Editing an antibody Fv against L-dopachrome isomerase

The target is L-dopachrome isomerase from Panagrolaimus: MPVLCITTNITKTAFSKEETVLALSKIAAKLSGKPESYVNVIINTDAIMSFGGTTEPTAAVEFSSIGGFTNNSVVAKELTDAISKHLKVSADRFYIKLTDLSAKEISYRGNTFG

The starting Fv, with its heavy chain (HC) and light chain (LC) each numbered sequentially: VH: QVQLKESGPGLVAPSQSLSITCTVSGFSLTYYVVNWVRQPPGKGLEWLGMIWYDGDTYYNSALKSRLSISKDNSKSQVFLKMNSLHTDDTARYYCARPRDIRGYYWGQGTTLTVSS VL: DIQMTQSPASLSASVGETVTITCRASGNIDGFLAWYQQKQGKSPQLLVYYASNLADGVPSRFSGSGSGTQYSLKINSLQPEDFGSYYCQHWSASSWTFGGGTKLEIK

Computed backbone of the complex, before any changes:
């Protein structure tokens, strides 16, 4: 159950909202190896943020999936490229947190997966 | 309400080409992947391919040389085209869209008979 | 592509019996497998999603299990309405794969 959550100080008018969230949904499915129907993508814009001591364009990225990812280095590279492309944030101005979820730590309709 | 409805020619001669249309309502093709599946009489389900909301297509490798899936978002239609038909292509053809992790919305299917 | 091998191809059993249908995947599918029931002339209906979760309205006599490459659907206390065909399915971002199906006939 992949979850991609992005918070950015980029304004919501800086990119095509629906096109961006769906492009990231497809990429999250590919990178997690899971069906897109299991994917949740969230983009929070207009946040008050800093990175490296400045308020220039930045993001905070969290990507989690049950059982983690097959190759975190590939995930990190491809997700960085996608976020930089779609949100127009330089690759050197954000971290990506990759999380291996336990099936007990995520739920759907009142039940955990584990 | 979400609906998918397949329509096609019903009867086609061998070696000809097939076009089947999936007409959708209750949702936009700009948001959802659509799959094509067929079922020969008395046999199992066979996945044919899919078209993503961005237009990317993926096909069953055994049939890829003969298949083409396309769509017209403004008409709410997805098209399945198949060339060089054989009698083995006689089947009921379905389109399906994801619902959530609990499965898919399926069309009722349309029957294609390939016969001389 | 992942291949799904479903067995048996057909099965005959009496009301009240317990039956088991199996699917083997050609590689690890991490529980991304569903079970469907199909009545003649109808589209497939979901029974189980993510290997072991019962779909809404499905009787508790149905259960799914398995991990890795081996998966099973079990039907306890068969009822007359359980006859029909059963399919397993795996899917990913770029493909769907069905098992060959099991035709269940009630004696």
């Amino acid at each position: 159950m992949p979850v991609l959550c992005i918070t950015t100080n980029i304004t919501k008018t800086a990119f095509s909202k629906e096109e961006t969230v769906l492009a990231l949904s497809k990429i999250a499915a590919k990178l997690s190896g899971k069906p897109e129907s299991y994917v949740n993508v969230i983009i929070n814009t207009d946040a008050i943020m800093s990175f490296g001591g400045t308020t220039e364009p930045t993001a905070a990225v969290e990507f989690s999936s049950i059982g983690g990812f097959t190759n975190n280095s590939v995930v990190a590279k491809e997700l960085t490229d996608a976020i930089s492309k779609h949100l127009k944030v330089s690759a050197d101005r954000f971290y990506i947190k990759l999380t291996d979820l336990s099936a007990k730590e995520i739920s759907y309709r009142g039940n955990t997966f584990g | 309400q979400v609906q998918l409805k397949e329509s096609g020619p019903g009867l086609v001669a061998p070696s000809q080409s097939l076009s089947i249309t999936c007409t959708v309502s209750g949702f936009s093709l700009t948001y959802y992947v659509v799959n094509w599946v067929r079922q020969p009489p008395g046999k199992g389900l066979e996945w044919l391919g899919m078209i993503w909301y961005d237009g990317d297509t993926y096909y069953n490798s055994a049939l890829k040389s003969r298949l083409s899936i396309s769509k017209d978002n403004s008409k709410s239609q997805v098209f399945l085209k198949m060339n060089s038909l054989h009698t083995d292509d006689t089947a009921r053809y379905y389109c399906a869209r994801p619902r959530d992790i609990r499965g898919y919305y399926w069309g009722q299917g349309t029957t294609l008979t390939v016969s001389s | 592509d992942i291949q799904m091998t479903q067995s048996p191809a057909s099965l005959s059993a009496s009301v009240g019996e317990t039956v088991t249908i199996t699917c083997r995947a050609s590689g690890n599918i991490d529980g991304f497998l569903a079970w469907y029931q199909q009545k003649q002339g109808k589209s497939p209906q979901l029974l189980v999603y993510y290997a072991s979760n019962l779909a809404d309205g499905v009787p508790s006599r149905f259960s799914g299990s398995g991990s890795g490459t081996q998966y099973s659907l079990k039907i306890n206390s068969l009822q007359p309405e359980d006859f029909g065909s059963y399919y397993c399915q795996h899917w990913s971002a770029s493909s769907w794969t069905f098992g060959g199906g099991t035709k269940l006939e009630i004696k």

Every structure here, and every gain, loss or neutral effect, is a computational estimate rather than a measurement.

In the variant with HC tyrosine 31 to glutamine and HC aspartate 54 to histidine, predicted binding is far weaker than in the parent, the best design so far. In CDR-H1, Tyr31 lies against target Glu18 and Leu22; in CDR-H2, Asp54 forms a salt bridge with target Lys26. The variant cannot be placed reliably, so its contacts are unknown. Losing a ring and a charge together may be too much, but their effects cannot be separated.

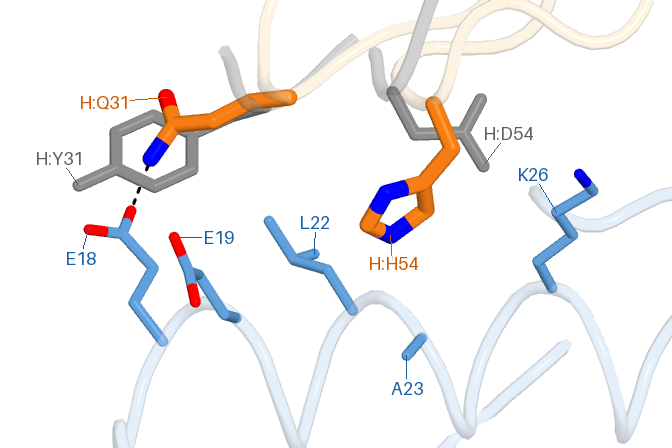
HC tyrosine 31 to glutamine and aspartate 54 to histidine near target Glu18, Leu22 and Lys26, with old side chains gray, new ones orange and target residues blue. These views use one predicted model apiece and draw its polar contacts as dashes; the description keeps to bonds found in a majority of the models.

For HC tyrosine 53 to histidine, predicted binding moves downward. This CDR-H2 tyrosine rests against target Leu22 and Glu36, and hydrogen-bonds to Glu36 and the backbone of Leu22 and Lys26. Histidine keeps only the Leu22 contact, probably because it is too short to reach the polar partners.

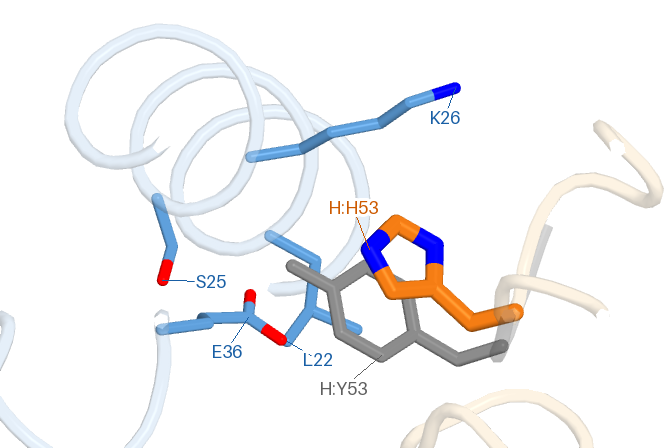
HC tyrosine 53 to histidine, with target Leu22, Lys26 and Glu36.

Modeled next are HC tyrosine 53 to glutamine and HC isoleucine 101 to glutamate, which together appear to impair binding severely. No trustworthy complex emerges. In the parent, Ile101 of CDR-H3 sits among target Tyr38, Tyr108 and Phe113. Burying a charge there would plausibly be costly, but the simultaneous loss of Tyr53 could also be responsible.

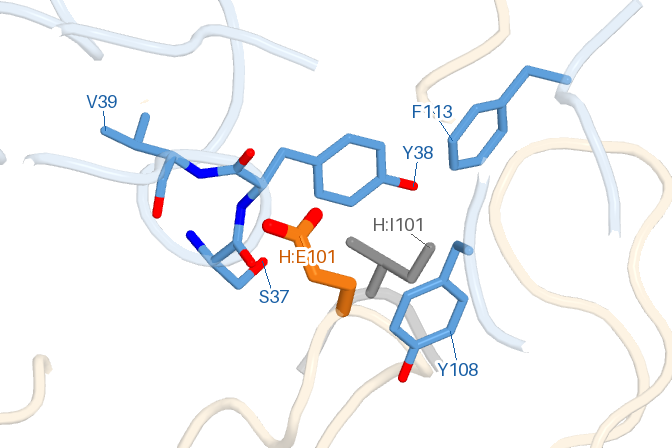
HC isoleucine 101 to glutamate, laid onto the parent's pose, with target Tyr38, Tyr108 and Phe113.

HC isoleucine 101 to proline leaves the binder's predicted potency about the same. Proline stays against target Tyr38 and Tyr108, loses Phe113, and adds a hydrogen bond from its backbone to Tyr38. This compact nonpolar residue seems a fair trade, but Ile101 stays.

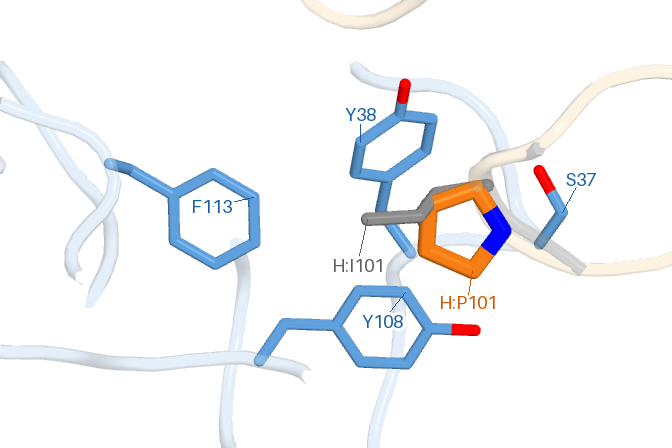
HC isoleucine 101 to proline, with target Tyr38, Tyr108 and Phe113.

With LC asparagine 53 to phenylalanine and LC tryptophan 91 to glutamate, computed binding is stronger than in the parent. In CDR-L2, Asn53 has no lasting partner, whereas phenylalanine meets target Phe113. In CDR-L3, Glu91 keeps the tryptophan's contact with target Pro35 but loses Tyr38. The new aromatic pairing is an appealing explanation, though neither edit is tested alone. Both are carried forward.

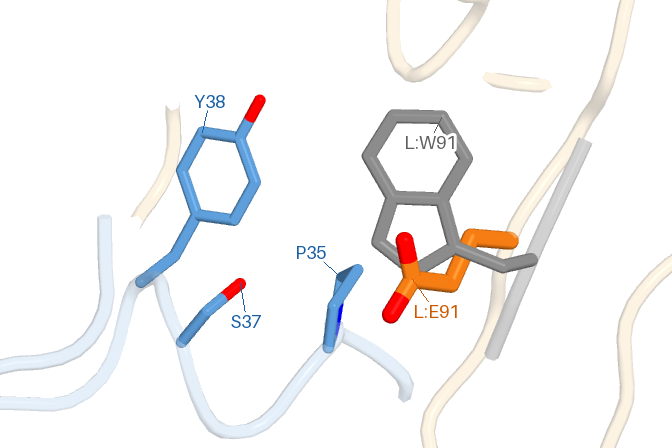
LC tryptophan 91 to glutamate, with target Pro35, Ser37 and Tyr38.

For HC valine 33 to arginine, the predicted direction is upward. This CDR-H1 valine only grazes target Glu36, while the long, positive arginine forms a salt bridge with it and a hydrogen bond to target Ser37. HC Ile101, LC Tyr50 and LC Ala93 also gain contacts with target Ser37, Tyr38 and Gly33, respectively, suggesting a closer overall fit. This design becomes the parent.

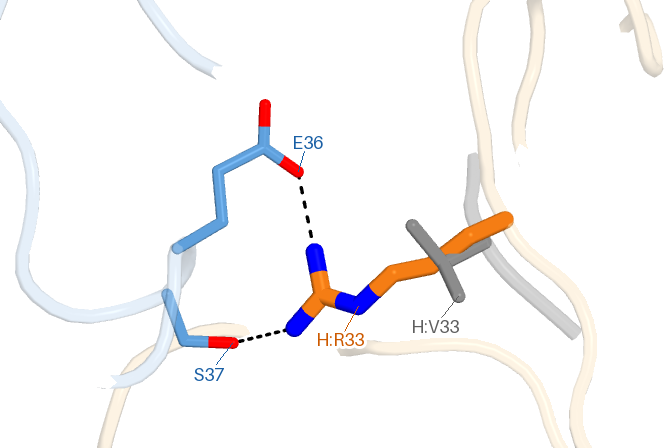
HC valine 33 to arginine, with target Glu36 and Ser37.

HC tyrosine 58 to aspartate, when modeled, appears to enhance binding. The CDR-H2 tyrosine hardly reaches target Lys26, whereas aspartate forms a salt bridge with Lys30, one helical turn along. HC Trp52 now meets Lys30 too, and HC Arg33 settles against target Glu36. HC Asp54 and Asp56 lie less snugly against Lys26 but keep their salt bridges. Pairing another lysine probably explains the gain, and the edit is kept.

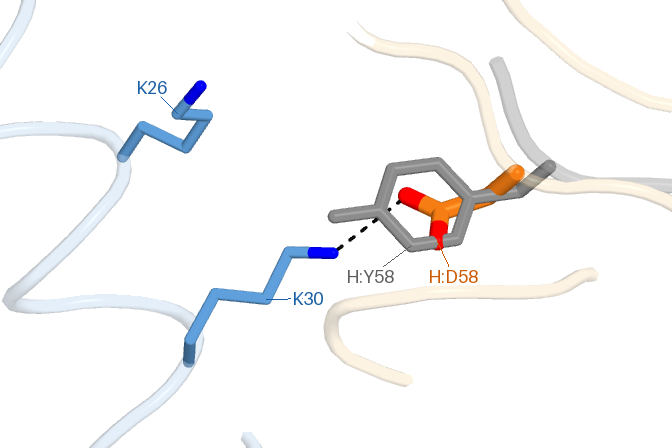
HC tyrosine 58 to aspartate, with target Lys26 and Lys30.

HC tyrosine 53 to methionine lowers the binder's predicted potency. Like histidine, methionine retains only target Leu22 and loses the hydrogen bonds. HC Arg33 and Arg102 also loosen against target Glu36 and Tyr108, respectively. Hydrophobic bulk alone seems unable to replace a ring tipped with a hydroxyl.

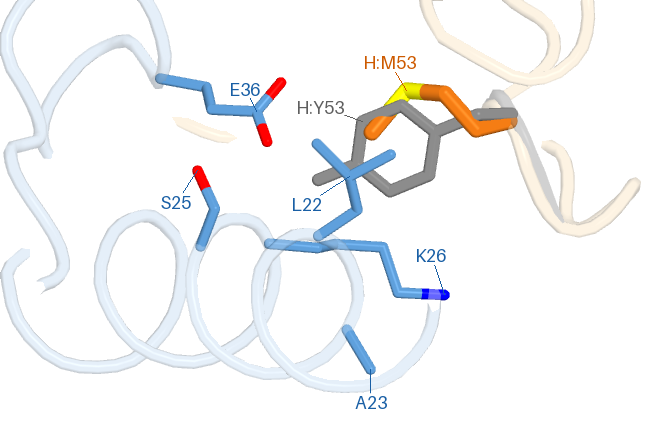
HC tyrosine 53 to methionine, with target Leu22, Lys26 and Glu36.

In the variant with HC arginine 33 to isoleucine and HC tyrosine 104 to aspartate, predicted binding is weaker than in the parent. Isoleucine just brushes target Glu36, without the salt bridge or the Ser37 hydrogen bond. In CDR-H3, Tyr104 has only a faint contact with target Ser37, and aspartate has no steady one. Arginine's departure is the likelier cause, though this pair cannot establish that.

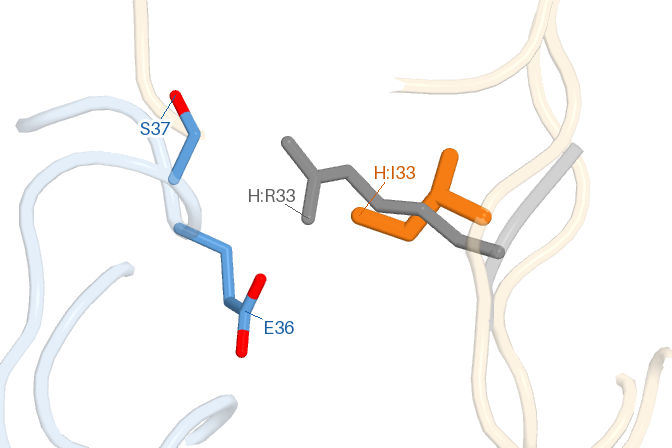
HC arginine 33 to isoleucine, with target Glu36 and Ser37.

For LC tyrosine 49 to methionine with LC phenylalanine 53 to tyrosine, predicted binding shows no clear shift. The framework methionine largely gives up the contact with target Tyr108. LC Tyr53 keeps target Phe113, reaches Tyr108 and hydrogen-bonds to the Thr112 backbone. Meanwhile HC Ile101 loses target Ser37 and Phe113, and HC Arg102 loses its hydrogen bond to Tyr108. Gains and losses may cancel, and neither edit is kept.

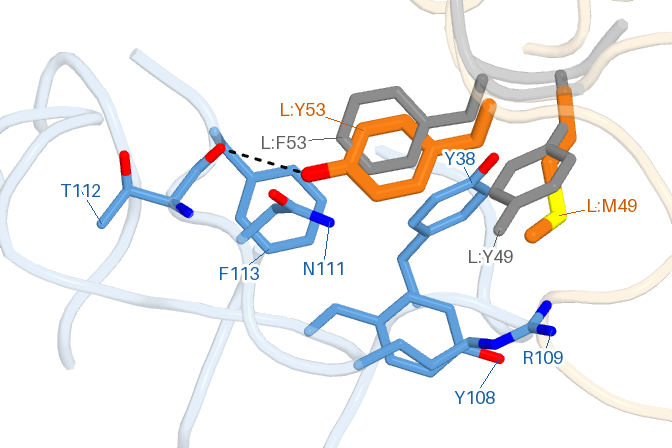
LC phenylalanine 53 to tyrosine and tyrosine 49 to methionine, with target Tyr108, Thr112 and Phe113.

Modeling LC serine 92 to histidine suggests that binding is essentially unaffected. This CDR-L3 serine skims the target loop from Gly33 to Pro35, and histidine rests on Gly33. A glycine offers little surface to bury, which may be why the parent is not displaced.

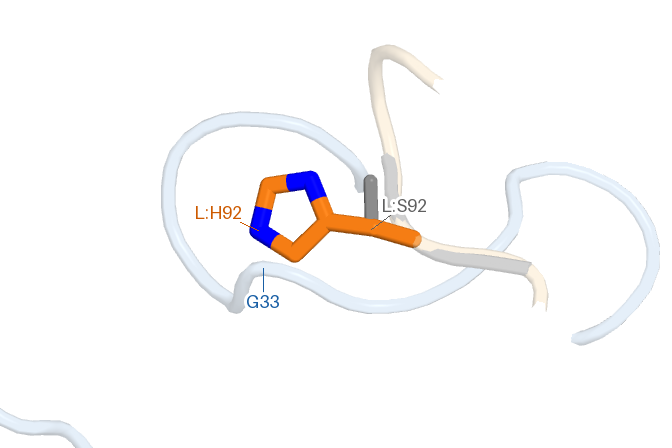
LC serine 92 to histidine, with target Gly33.

HC arginine 33 to valine makes the binder less potent in the prediction. Valine holds no steady contact, so the links to target Glu36 and Ser37 vanish. HC Ile101 also slips from Ser37, and LC Tyr50 from target Tyr38. This lone reversal supports the inference that position 33 needs reach and positive charge.

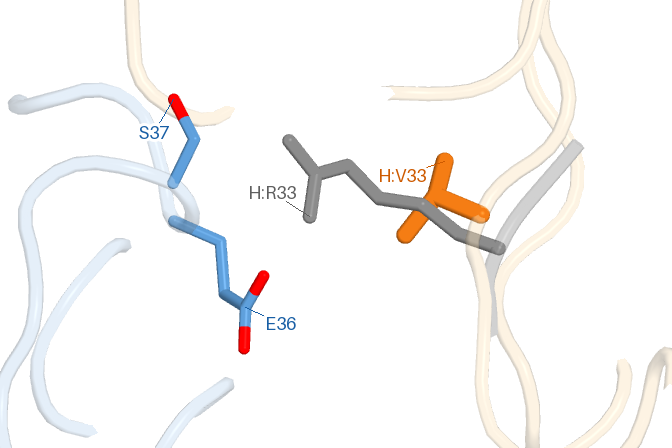
HC arginine 33 to valine, with target Glu36 and Ser37.

In the HC aspartate 56 to lysine variant, computed binding is weaker than in the parent. The CDR-H2 salt bridge to target Lys26 gives way to a glancing contact. The edit removes an attraction and brings positive charge toward a lysine-bearing helix, and both probably count against it.

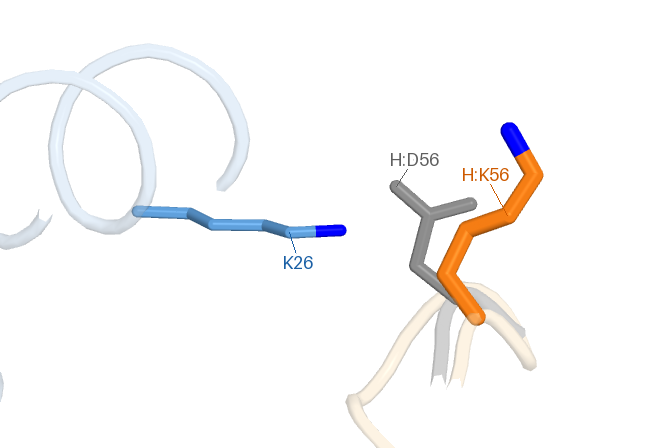
HC aspartate 56 to lysine, with target Lys26.

For LC phenylalanine 32 to isoleucine, predicted binding stays about level. In CDR-L1, isoleucine still covers target Lys34, Pro35 and Tyr38 but misses Met1, while HC Ile101 loses target Ser37. Nonpolar cover seems to matter more here than a ring. The parent keeps Phe32.

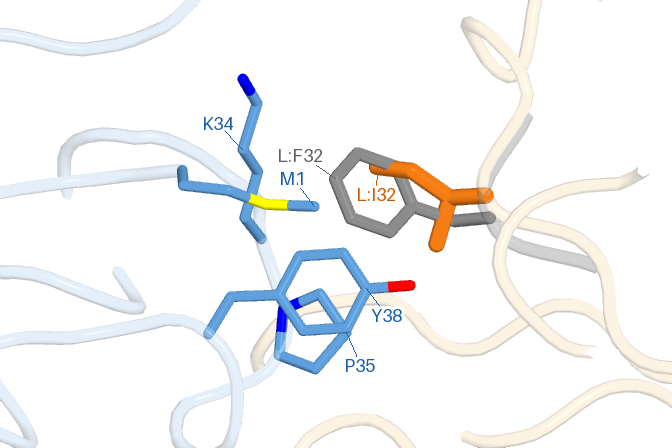
LC phenylalanine 32 to isoleucine, with target Met1, Lys34, Pro35 and Tyr38.

The model of HC tryptophan 52 to glutamate points to greatly impaired binding. The CDR-H2 tryptophan spans target Lys26, Lys30 and Glu36. Glutamate keeps only Lys26 and puts its negative charge near Glu36. Neighboring HC Tyr53 lets go of Lys26 and hydrogen-bonds to the target Ala23 backbone instead. Although acids suit nearby positions, here lost surface and repulsion probably compound each other.

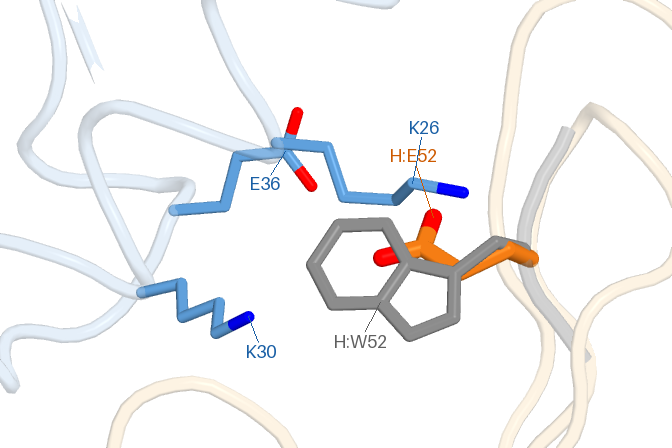
HC tryptophan 52 to glutamate, with target Lys26, Lys30 and Glu36.

HC aspartate 56 to glutamate renders the binder neither more nor less potent in the model. The longer acid bridges both target Lys26 and Lys30, while HC Arg33 fits less closely against target Glu36. Set beside the lysine variant, this suggests that charge matters more than length. Asp56 stays.

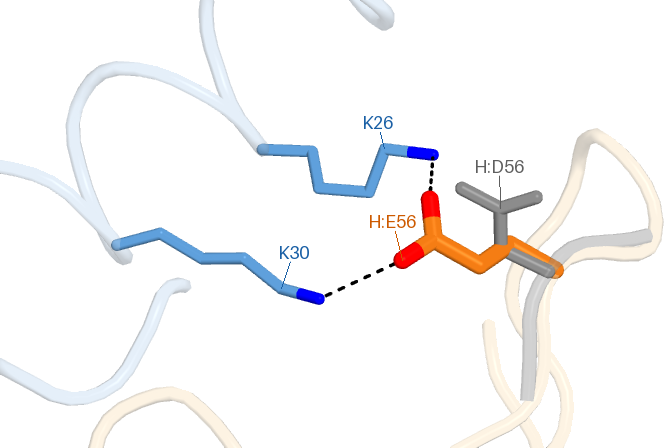
HC aspartate 56 to glutamate, with target Lys26 and Lys30.

With HC tyrosine 31 to valine and LC aspartate 56 to glutamate, predicted binding is about as strong as in the parent. Valine touches target Leu22 where the tyrosine touches Glu18. In CDR-L2, glutamate loses the salt bridge to target Arg109, and HC Arg102 loosens against target Tyr108. The contacts do not explain why these losses cost so little. Neither edit is kept.

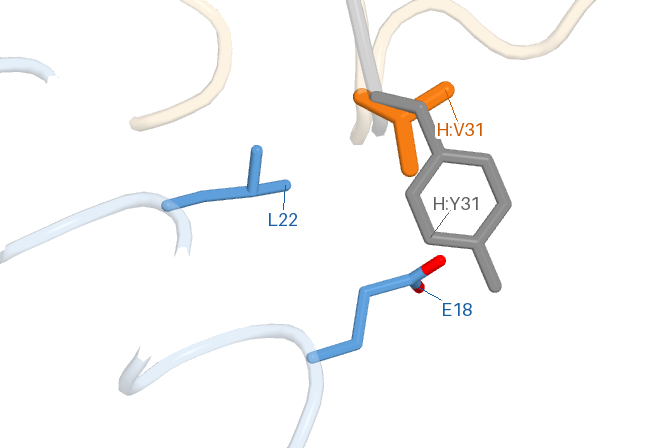
HC tyrosine 31 to valine, with target Glu18 and Leu22.

For LC tyrosine 49 to leucine, predicted binding has no clear direction. Leucine leaves target Tyr108 and only grazes Tyr38, but LC Phe53 takes up contact with Tyr108. HC Ile101 and LC Tyr50 gain backbone hydrogen bonds to target Ser37 and Tyr38, respectively, while Ile101 loses close packing with Ser37 and Phe113 and HC Arg102 loses its hydrogen bond to Tyr108. The neighbors seem to compensate, and the parent stands.

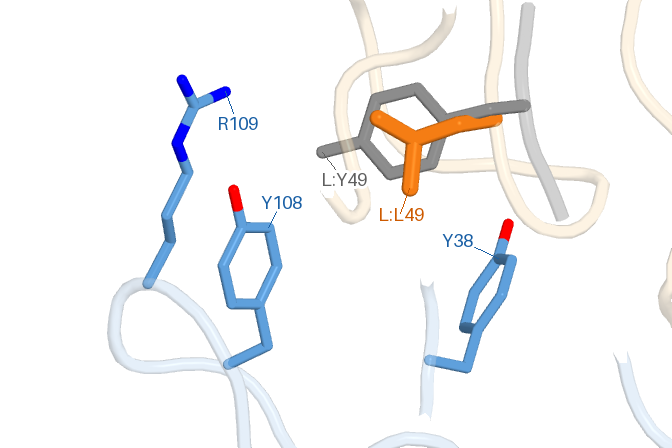
LC tyrosine 49 to leucine, with target Tyr38, Tyr108 and Arg109.

The best design overall carries HC valine 33 to arginine, HC tyrosine 58 to aspartate, LC asparagine 53 to phenylalanine and LC tryptophan 91 to glutamate. Its interface is modeled with confidence, and it is predicted to bind far better than the starting Fv.

Its sequence is: VH: QVQLKESGPGLVAPSQSLSITCTVSGFSLTYYRVNWVRQPPGKGLEWLGMIWYDGDTDYNSALKSRLSISKDNSKSQVFLKMNSLHTDDTARYYCARPRDIRGYYWGQGTTLTVSS VL: DIQMTQSPASLSASVGETVTITCRASGNIDGFLAWYQQKQGKSPQLLVYYASFLADGVPSRFSGSGSGTQYSLKINSLQPEDFGSYYCQHESASSWTFGGGTKLEIK

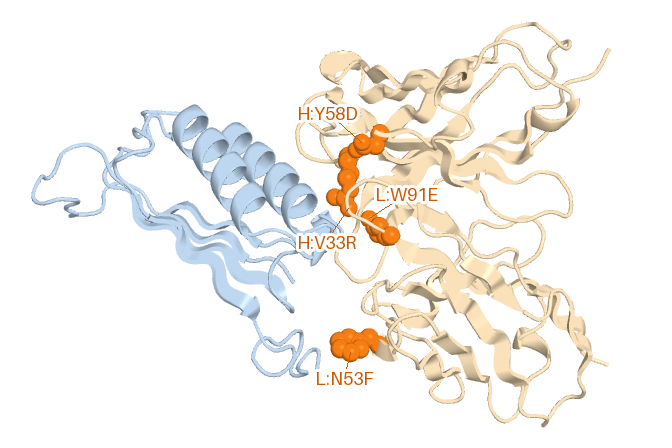
The whole final complex, with the target pale blue, the binder pale orange and side chains that differ from the start as orange spheres.

Against this target, the predictions favor matched charges around an aromatic center. Target Lys26 and Lys30 call for acids at HC 54, 56 and 58, with the clearest evidence at 56 and 58, while target Glu36 and Ser37 favor arginine at HC 33. Between them, HC Trp52 supplies broad cover and HC Tyr53 combines packing with hydrogen bonds. The target surface of Pro35, Tyr38, Tyr108 and Phe113 suits nonpolar residues at HC 101 and LC 32, and possibly an aromatic at LC 53, whereas LC 49 and 92 tolerate some change. The predictions argue against an acid at HC 52, a positive charge at HC 56, a short nonpolar residue at HC 33, replacing HC Tyr53 and, less certainly, a charge at HC 101.